Shaping a minibinder against the flagellar protein FliJ

The starting design was a 63-residue minibinder that laid two helices against a largely helical site on FliJ from Halieaceae. All structures and binding effects described here are model predictions, and experiments might show something different.

Target sequence: MRKHRLDKVGVVAKGKVDTAASRLRDALRSEQAEQTRLEQLTEFSREYDQFLERRDADTLSPRQLEEYRRFMHRLHVAVDSQVQTASVSSETVASCSTEWQQASLRERALKNLITQQNAEADREEEKREQAKLESNWTRNPELEG

Starting design: NKMTLKEELKELIKGAEAFKKVFEEQLKTADPEEAKKYKEMLKKLNKIIKKIKKMLKEVEEEE

The two are predicted to dock like this:
């Protein structure tokens, strides 16, 4: 009766840990993807900056230079946007990790409580059985003998 | 500014293709040393465009 209710609560608590773990794994995957995209865009920006650092700007027409500047501007905008996206994804991982840790702590605390209550129940049953045996012995001592 | 990453990548590809065309036109009249330099730049630009297109495809598949 009491064991059945606590067993159900234990199953629910484990389910919540499993759900939080799944959400954390999803968040970690998403964070890795966003970080990889940021790294790629940043490398594109670095590679493109090198076009002009080797005096290649002296060989560009005004039209070429304008197209270069427009491309670099768009690339910087994309990098800045991806910095924000990657930061948000990291915040999501931290939030999911905290929720997973909290669910795990609640499950562990509940498991400890269930174990403690089952141990108390077993000790009370043992006391009742011993008292029953002692009562029978006092009442009918020759039954054994 | 509310451009999505998908929209930004599409605009980035358009800009890179326009830049590429300018260099391709200049190759027609370039001397050998200029042509070598332009071909090297075009090779790098093609790699960047390919990577951006791959990123765009991945972003589109997530939607």
């Amino acid at each position: 009766m009491r064991k059945h209710r606590l067993d159900k609560v234990g199953v629910v608590a484990k389910g919540k840990v499993d759900t939080a773990a799944s959400r954390l794994r999803d968040a970690l995957r998403s964070e890795q993807a966003e970080q990889t995209r940021l790294e790629q865009l940043t490398e594109f920006s670095r590679e493109y900056d090198q076009f002009l650092e080797r005096r290649d700007a002296d060989t560009l027409s005004p039209r070429q230079l304008e197209e270069y500047r427009r491309f670099m501007h768009r690339l910087h905008v994309a990098v800045d946007s991806q910095v924000q996206t990657a930061s948000v994804s990291s915040e999501t991982v931290a939030s999911c990790s905290t929720e997973w840790q909290q669910a795990s702590l609640r499950e562990r605390a509940l498991k400890n409580l269930i174990t403690q209550q089952n141990a108390e129940a077993d000790r009370e049953e043992e006391k009742r059985e011993q008292a029953k045996l002692e009562s029978n012995w006092t009442r009918n001592p020759e039954l054994e003998g | 500014n509310k451009m999505t990453l998908k929209e930004e990548l599409k605009e980035l590809i358009k800009g890179a293709e326009a830049f590429k065309k300018v260099f391709e036109e200049q190759l027609k009249t370039a001397d050998p040393e200029e042509a070598k330099k332009y071909k090297e730049m075009l090779k790098k630009l093609n790699k960047i465009i390919k990577k951006i297109k791959k990123m765009l495809k991945e972003v589109e598949e997530e939607e």

On the binder's first helix, Leu12 rested against the target's Phe71, Arg74 and Leu75, Phe19 lay among aromatic residues including the target's Tyr48 and Tyr68, and Phe23 reached the target's Leu60. The second helix ran past the target's Phe51, Tyr48 and Phe44. Toward its ends, binder Lys37 formed a salt bridge with target Asp56, and binder Glu62 formed one with target Arg37.

1. The first variant combined Q26G and I48L. Binder Gln26 had hydrogen-bonded to the target's Gln64, and binder Ile48 had packed against the target's Glu47 and Tyr48. With both adopted, the target was predicted to be held more tightly, and this became the best design so far. Gly26 made no lasting contact and the salt bridge to target Asp56 disappeared, but Leu48 nestled among the target's Phe44, Tyr48 and Phe71. Leucine may fit that aromatic cluster better, although neither substitution was tested alone.

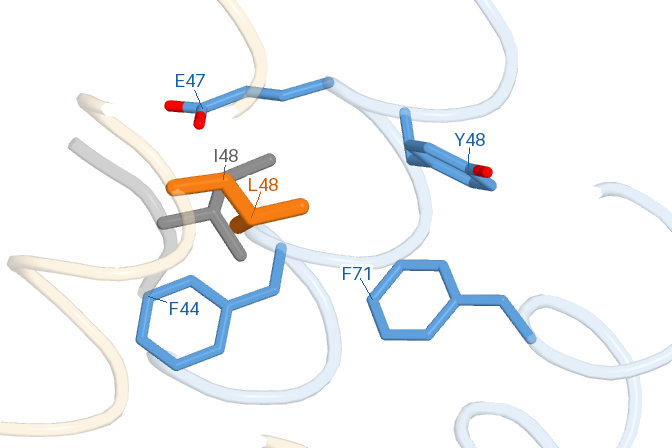
I48L beside the target's Phe44, Glu47, Tyr48 and Phe71, with the old side chain in gray, the new one in orange and target residues in blue. Only one of the repeated predictions is pictured each time, with dashes for its possible hydrogen bonds; some don't hold up in repeat predictions, and the text doesn't count them.

2. E11R reversed the charge of binder Glu11, which lay against the target's Arg74. The computed effect on binding was about neutral, and the substitution was not kept. Arg11 put a positive charge near Arg74 at little apparent cost, perhaps because long, flexible side chains can turn toward water.

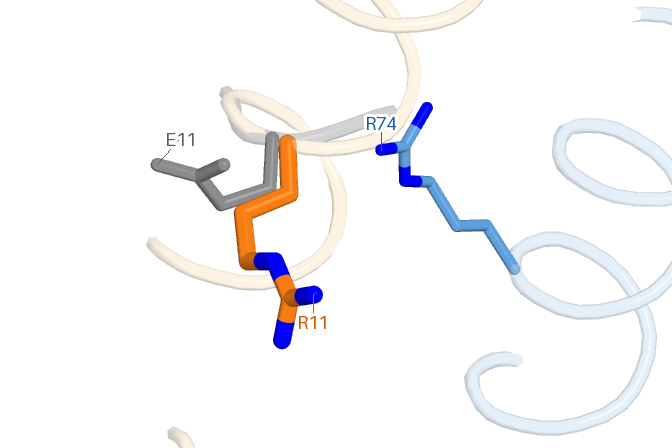
E11R next to the target's Arg74.

3. E11P and L12E changed neighboring binder residues, the glutamate beside target Arg74 and the leucine against target Phe71, Arg74 and Leu75. Once both were made, the modelled interaction was undermined, and the pair was dropped. Pro11 hardly reached Arg74, while Glu12 kept the leucine's neighbors and added a hydrogen bond to the backbone of Leu75. Placing a charge against hydrophobic side chains may have cost more than that bond repaid, though proline could also have strained the helix.

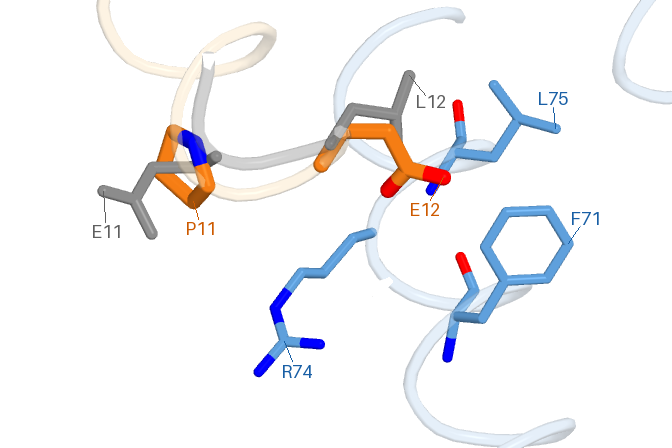
L12E and E11P with the target's Phe71, Arg74 and Leu75.

4. E11P was next paired with K44R, replacing the binder glutamate at target Arg74 and the binder lysine that lay on target Phe51. The target was expected to be held about equally tightly, so the best design so far stood. Pro11 again scarcely met Arg74, and Arg44 sat near the like charge of the target's Arg54. Since proline was tolerated here, L12E looked the likelier cause of the previous result.

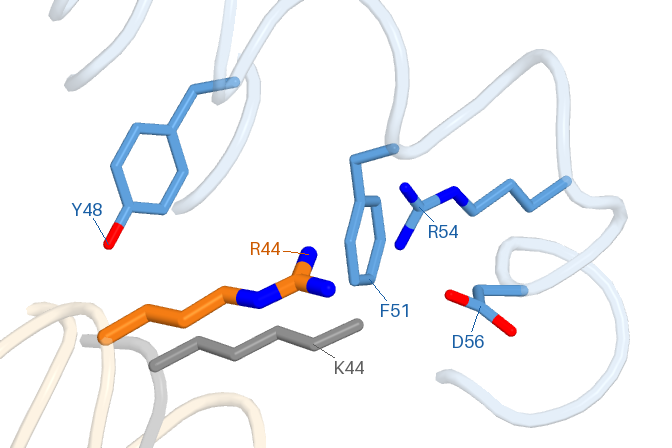
K44R among the target's Tyr48, Phe51, Arg54 and Asp56.

5. L12F and L48R replaced two binder leucines, the first touching the target's Phe71, Arg74 and Leu75, the second its Phe44, Tyr48 and Phe71. For predicted binding, the pair was highly unfavorable and was discarded. The binder could not be placed with confidence, leaving no new contacts to interpret. A bulky ring at position 12 or a charge among aromatic rings at position 48 could each have disrupted the fit.

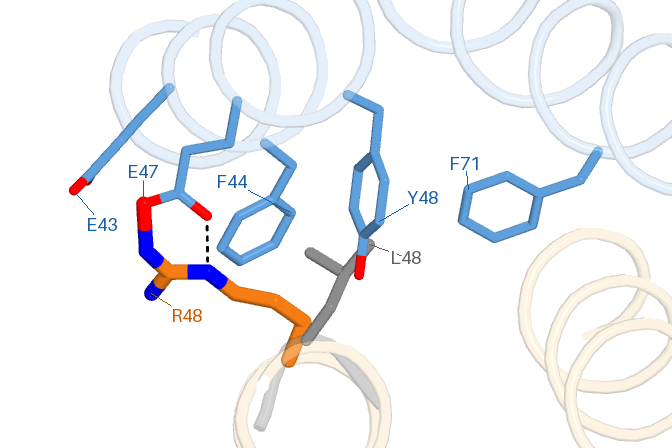
L48R with the target's Glu43, Phe44, Glu47, Tyr48 and Phe71.

6. L48Y put an aromatic ring in place of the binder leucine lying among the target's Phe44, Tyr48 and Phe71. Once it was made, the predicted interaction weakened, and leucine stayed. The tyrosine touched the target's Phe44, Glu47 and Tyr48 and hydrogen-bonded to Glu47, but did not contact Phe71. A compact nonpolar side chain probably filled this space better than a long one with a polar tip.

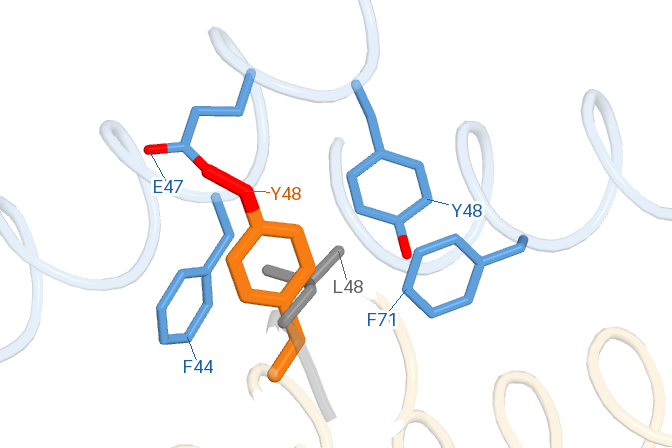
L48Y beside the target's Phe44, Glu47, Tyr48 and Phe71.

7. E11F exchanged the binder glutamate next to target Arg74 for phenylalanine. The model had the target held about as tightly as before, and the change was not carried forward. Phe11 lay against Arg74, and binder Glu8 gained a hydrogen bond to the target's Ser81. With such different side chains giving similar results, position 11 appeared to contribute little.

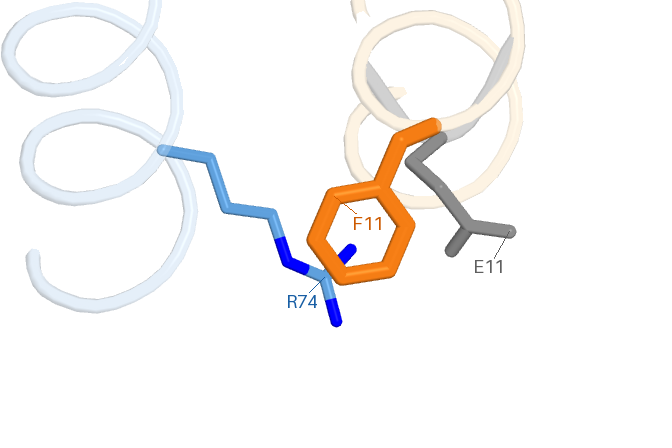
E11F next to the target's Arg74.

8. L9W enlarged binder Leu9, which only grazed the target's Leu41. It had essentially no effect on computed binding and was set aside. Trp9 packed against the target's Arg37, while binder Leu5 lost its contact with that same residue. The tryptophan may simply have traded one peripheral contact for another.

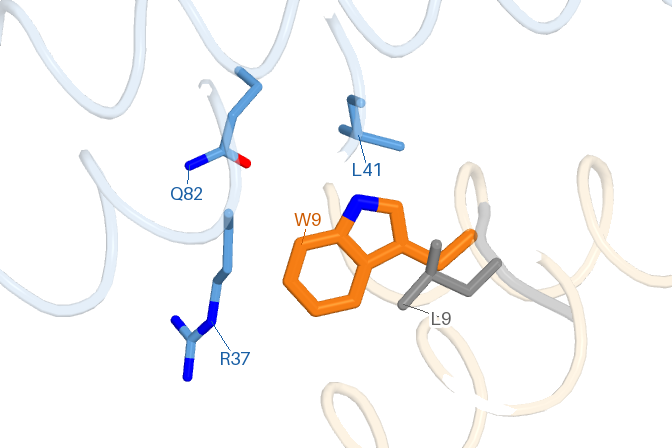
L9W near the target's Arg37, Leu41 and Gln82.

9. E8I replaced binder Glu8, which made only glancing contact with the target's Val77, Ala78 and Ser81. Once it was made, the predicted interaction was greatly strengthened, and this variant became the best design so far. Ile8 settled onto Ala78. Farther away, binder Lys37 regained its salt bridge with target Asp56 and binder Met41 met target Tyr68, although some other contacts faded. A nonpolar side chain likely suited the small hydrophobic patch around Ala78 better than a carboxylate, and may have helped seat the whole binder.

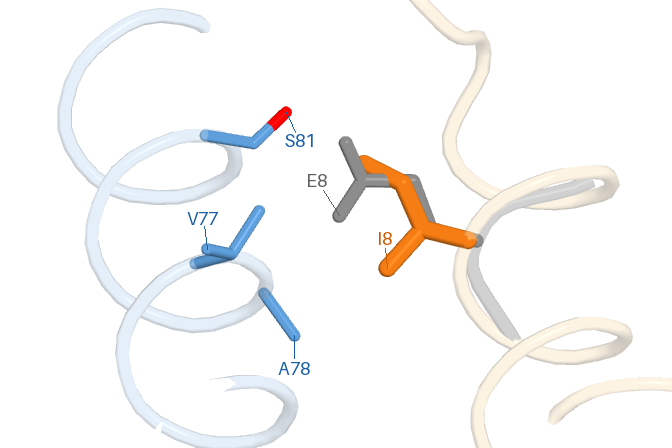
E8I facing the target's Val77, Ala78 and Ser81.

10. M41D introduced a short acidic side chain where binder Met41 rested on the target's Leu52 and Tyr68. With aspartate there, the target was predicted to be held more weakly, so methionine remained. Asp41 touched the target's Phe51 and formed a salt bridge with its Arg55, but the methionine's contacts and the bridge to target Asp56 were lost. The new ion pair apparently could not make up for them.

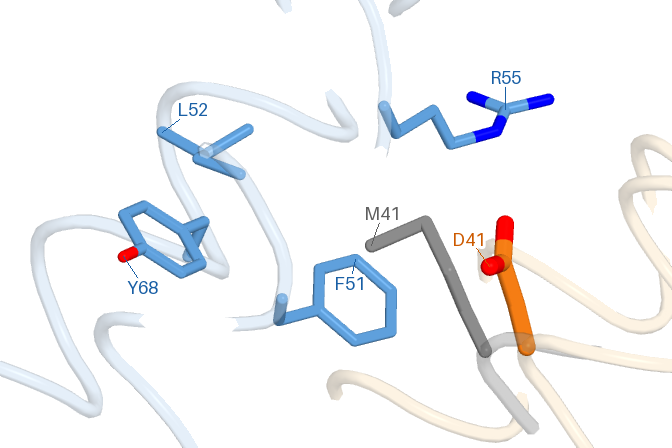
M41D among the target's Phe51, Leu52, Arg55 and Tyr68.

11. V22S changed binder Val22, which sat against the target's Arg63, Gln64 and Glu67. The modelled effect on binding was strongly unfavorable, and the variant was dropped. Ser22 kept only Gln64 as a partner, adding a backbone hydrogen bond to it, while binder Lys37, Tyr38 and Met41 lost contacts. Although these target residues are polar, their side chains have hydrocarbon stems, which valine probably covered better than serine.

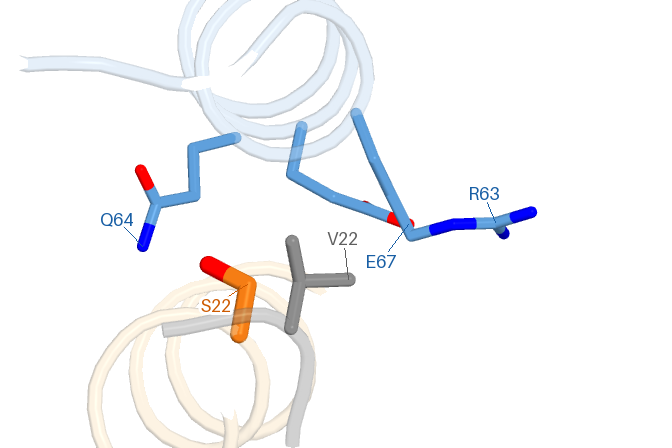
V22S with the target's Arg63, Gln64 and Glu67.

12. V22L and I52L put leucine at two binder positions, one facing the target's Arg63, Gln64 and Glu67 and the other its Phe44. Once both were in, the computed interaction was severely undermined, and neither was kept. Each leucine retained its predecessor's partners, but contacts with the target's Asp56 and Tyr68 were lost elsewhere. The local contacts did not explain the size of the drop or show which substitution caused it.

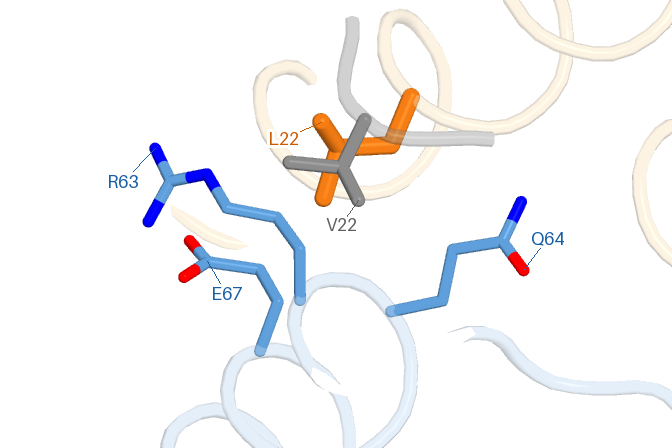
V22L with the target's Arg63, Gln64 and Glu67.

13. I52L was then made alone, at the binder isoleucine touching target Phe44. The target was predicted to be held far more weakly, and isoleucine stayed. The leucine no longer packed against Phe44 and merely brushed the target's Leu41, while binder Phe19 lost target Tyr48. Given both results with I52L, isoleucine's branching close to the backbone may have helped set the packing of the surrounding helices. This substitution could also account for the previous outcome, leaving the effect of V22L unknown.

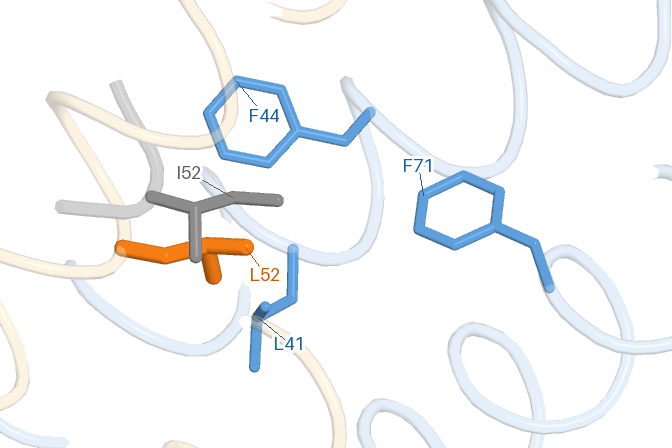
I52L near the target's Leu41, Phe44 and Phe71.

14. V22S was combined with K37Q, replacing the binder valine against target Arg63, Gln64 and Glu67 and the binder lysine paired with target Asp56. Together they were unfavorable for predicted binding and were not adopted. Ser22 touched only Gln64, and Gln37 gave up the salt bridge, hardly reaching the target's Arg55. The decline was milder than with V22S alone, for reasons the contacts did not reveal, so it offered no evidence that the bridge was essential.

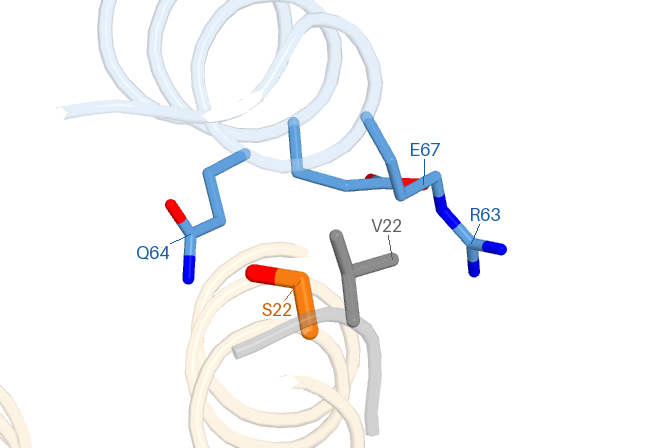
V22S, in the variant also carrying K37Q, beside the target's Arg63, Gln64 and Glu67.

15. A18M and K44R altered binder Ala18, at the edge of contact with target Glu67, and binder Lys44, which lay on target Phe51. Once the two were made, the modelled interaction was much weaker, and both were discarded. Met18 still scarcely met Glu67 and Arg44 remained on Phe51, but binder Leu12, Val22 and Phe23 each lost a partner. K44R had been tolerated in an earlier pairing, so the larger methionine may have shifted the first helix, though it was never tested alone.

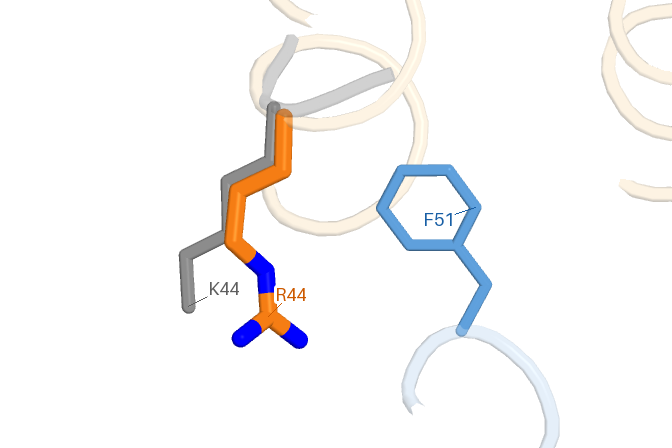
K44R at the target's Phe51, with the old binder laid onto the new pose.

16. G15A added a methyl group to binder Gly15, which lay at the fringe of the target's Phe71 and Arg74. The target was expected to be held about equally tightly, and glycine was retained. Ala15 packed against Phe71, while binder Ile49 lost its contact with that ring. Small gains and losses across the interface seemed to cancel.

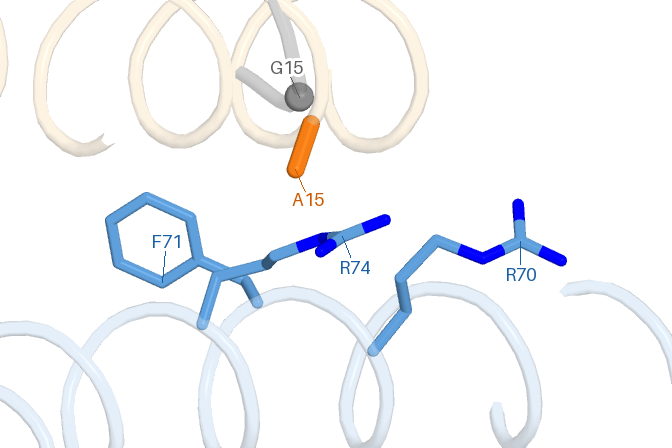
G15A near the target's Arg70, Phe71 and Arg74.

The best design overall was variant 9, carrying E8I, Q26G and I48L. It was predicted to bind far better than the starting design, with a confidently modelled interface.

Final design: NKMTLKEILKELIKGAEAFKKVFEEGLKTADPEEAKKYKEMLKKLNKLIKKIKKMLKEVEEEE

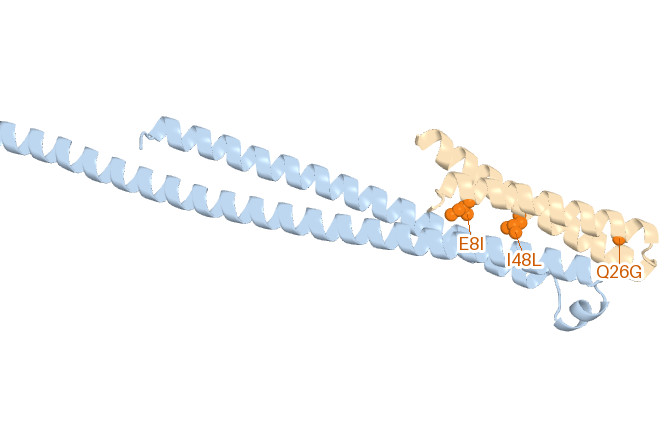
The whole final complex, with the target in pale blue, the binder in pale orange and the side chains that differ from the start as orange spheres.

For this target, the predictions favored closely fitted nonpolar side chains along both binder helices. On the first, that meant isoleucine at position 8 against target Ala78, leucine at 12 against target Phe71 and Leu75, and valine at 22 across target Arg63, Gln64 and Glu67. On the second, it meant methionine at 41 against target Leu52 and Tyr68, leucine at 48 among target Phe44, Tyr48 and Phe51, and isoleucine at 52 against target Phe44. Binder Phe19, Phe23, Leu45 and Met55 also lined the interface but were never varied. Positions 9, 11 and 15 tolerated the changes tried, even though Glu11 formed a salt bridge with target Arg74 in the final model.

The predictions argued against putting charged or polar groups at the packed positions, even when they offered a new hydrogen bond or salt bridge. They also disfavored treating leucine and isoleucine as interchangeable: the same swap that accompanied a predicted gain at binder position 48 brought a large predicted loss at position 52.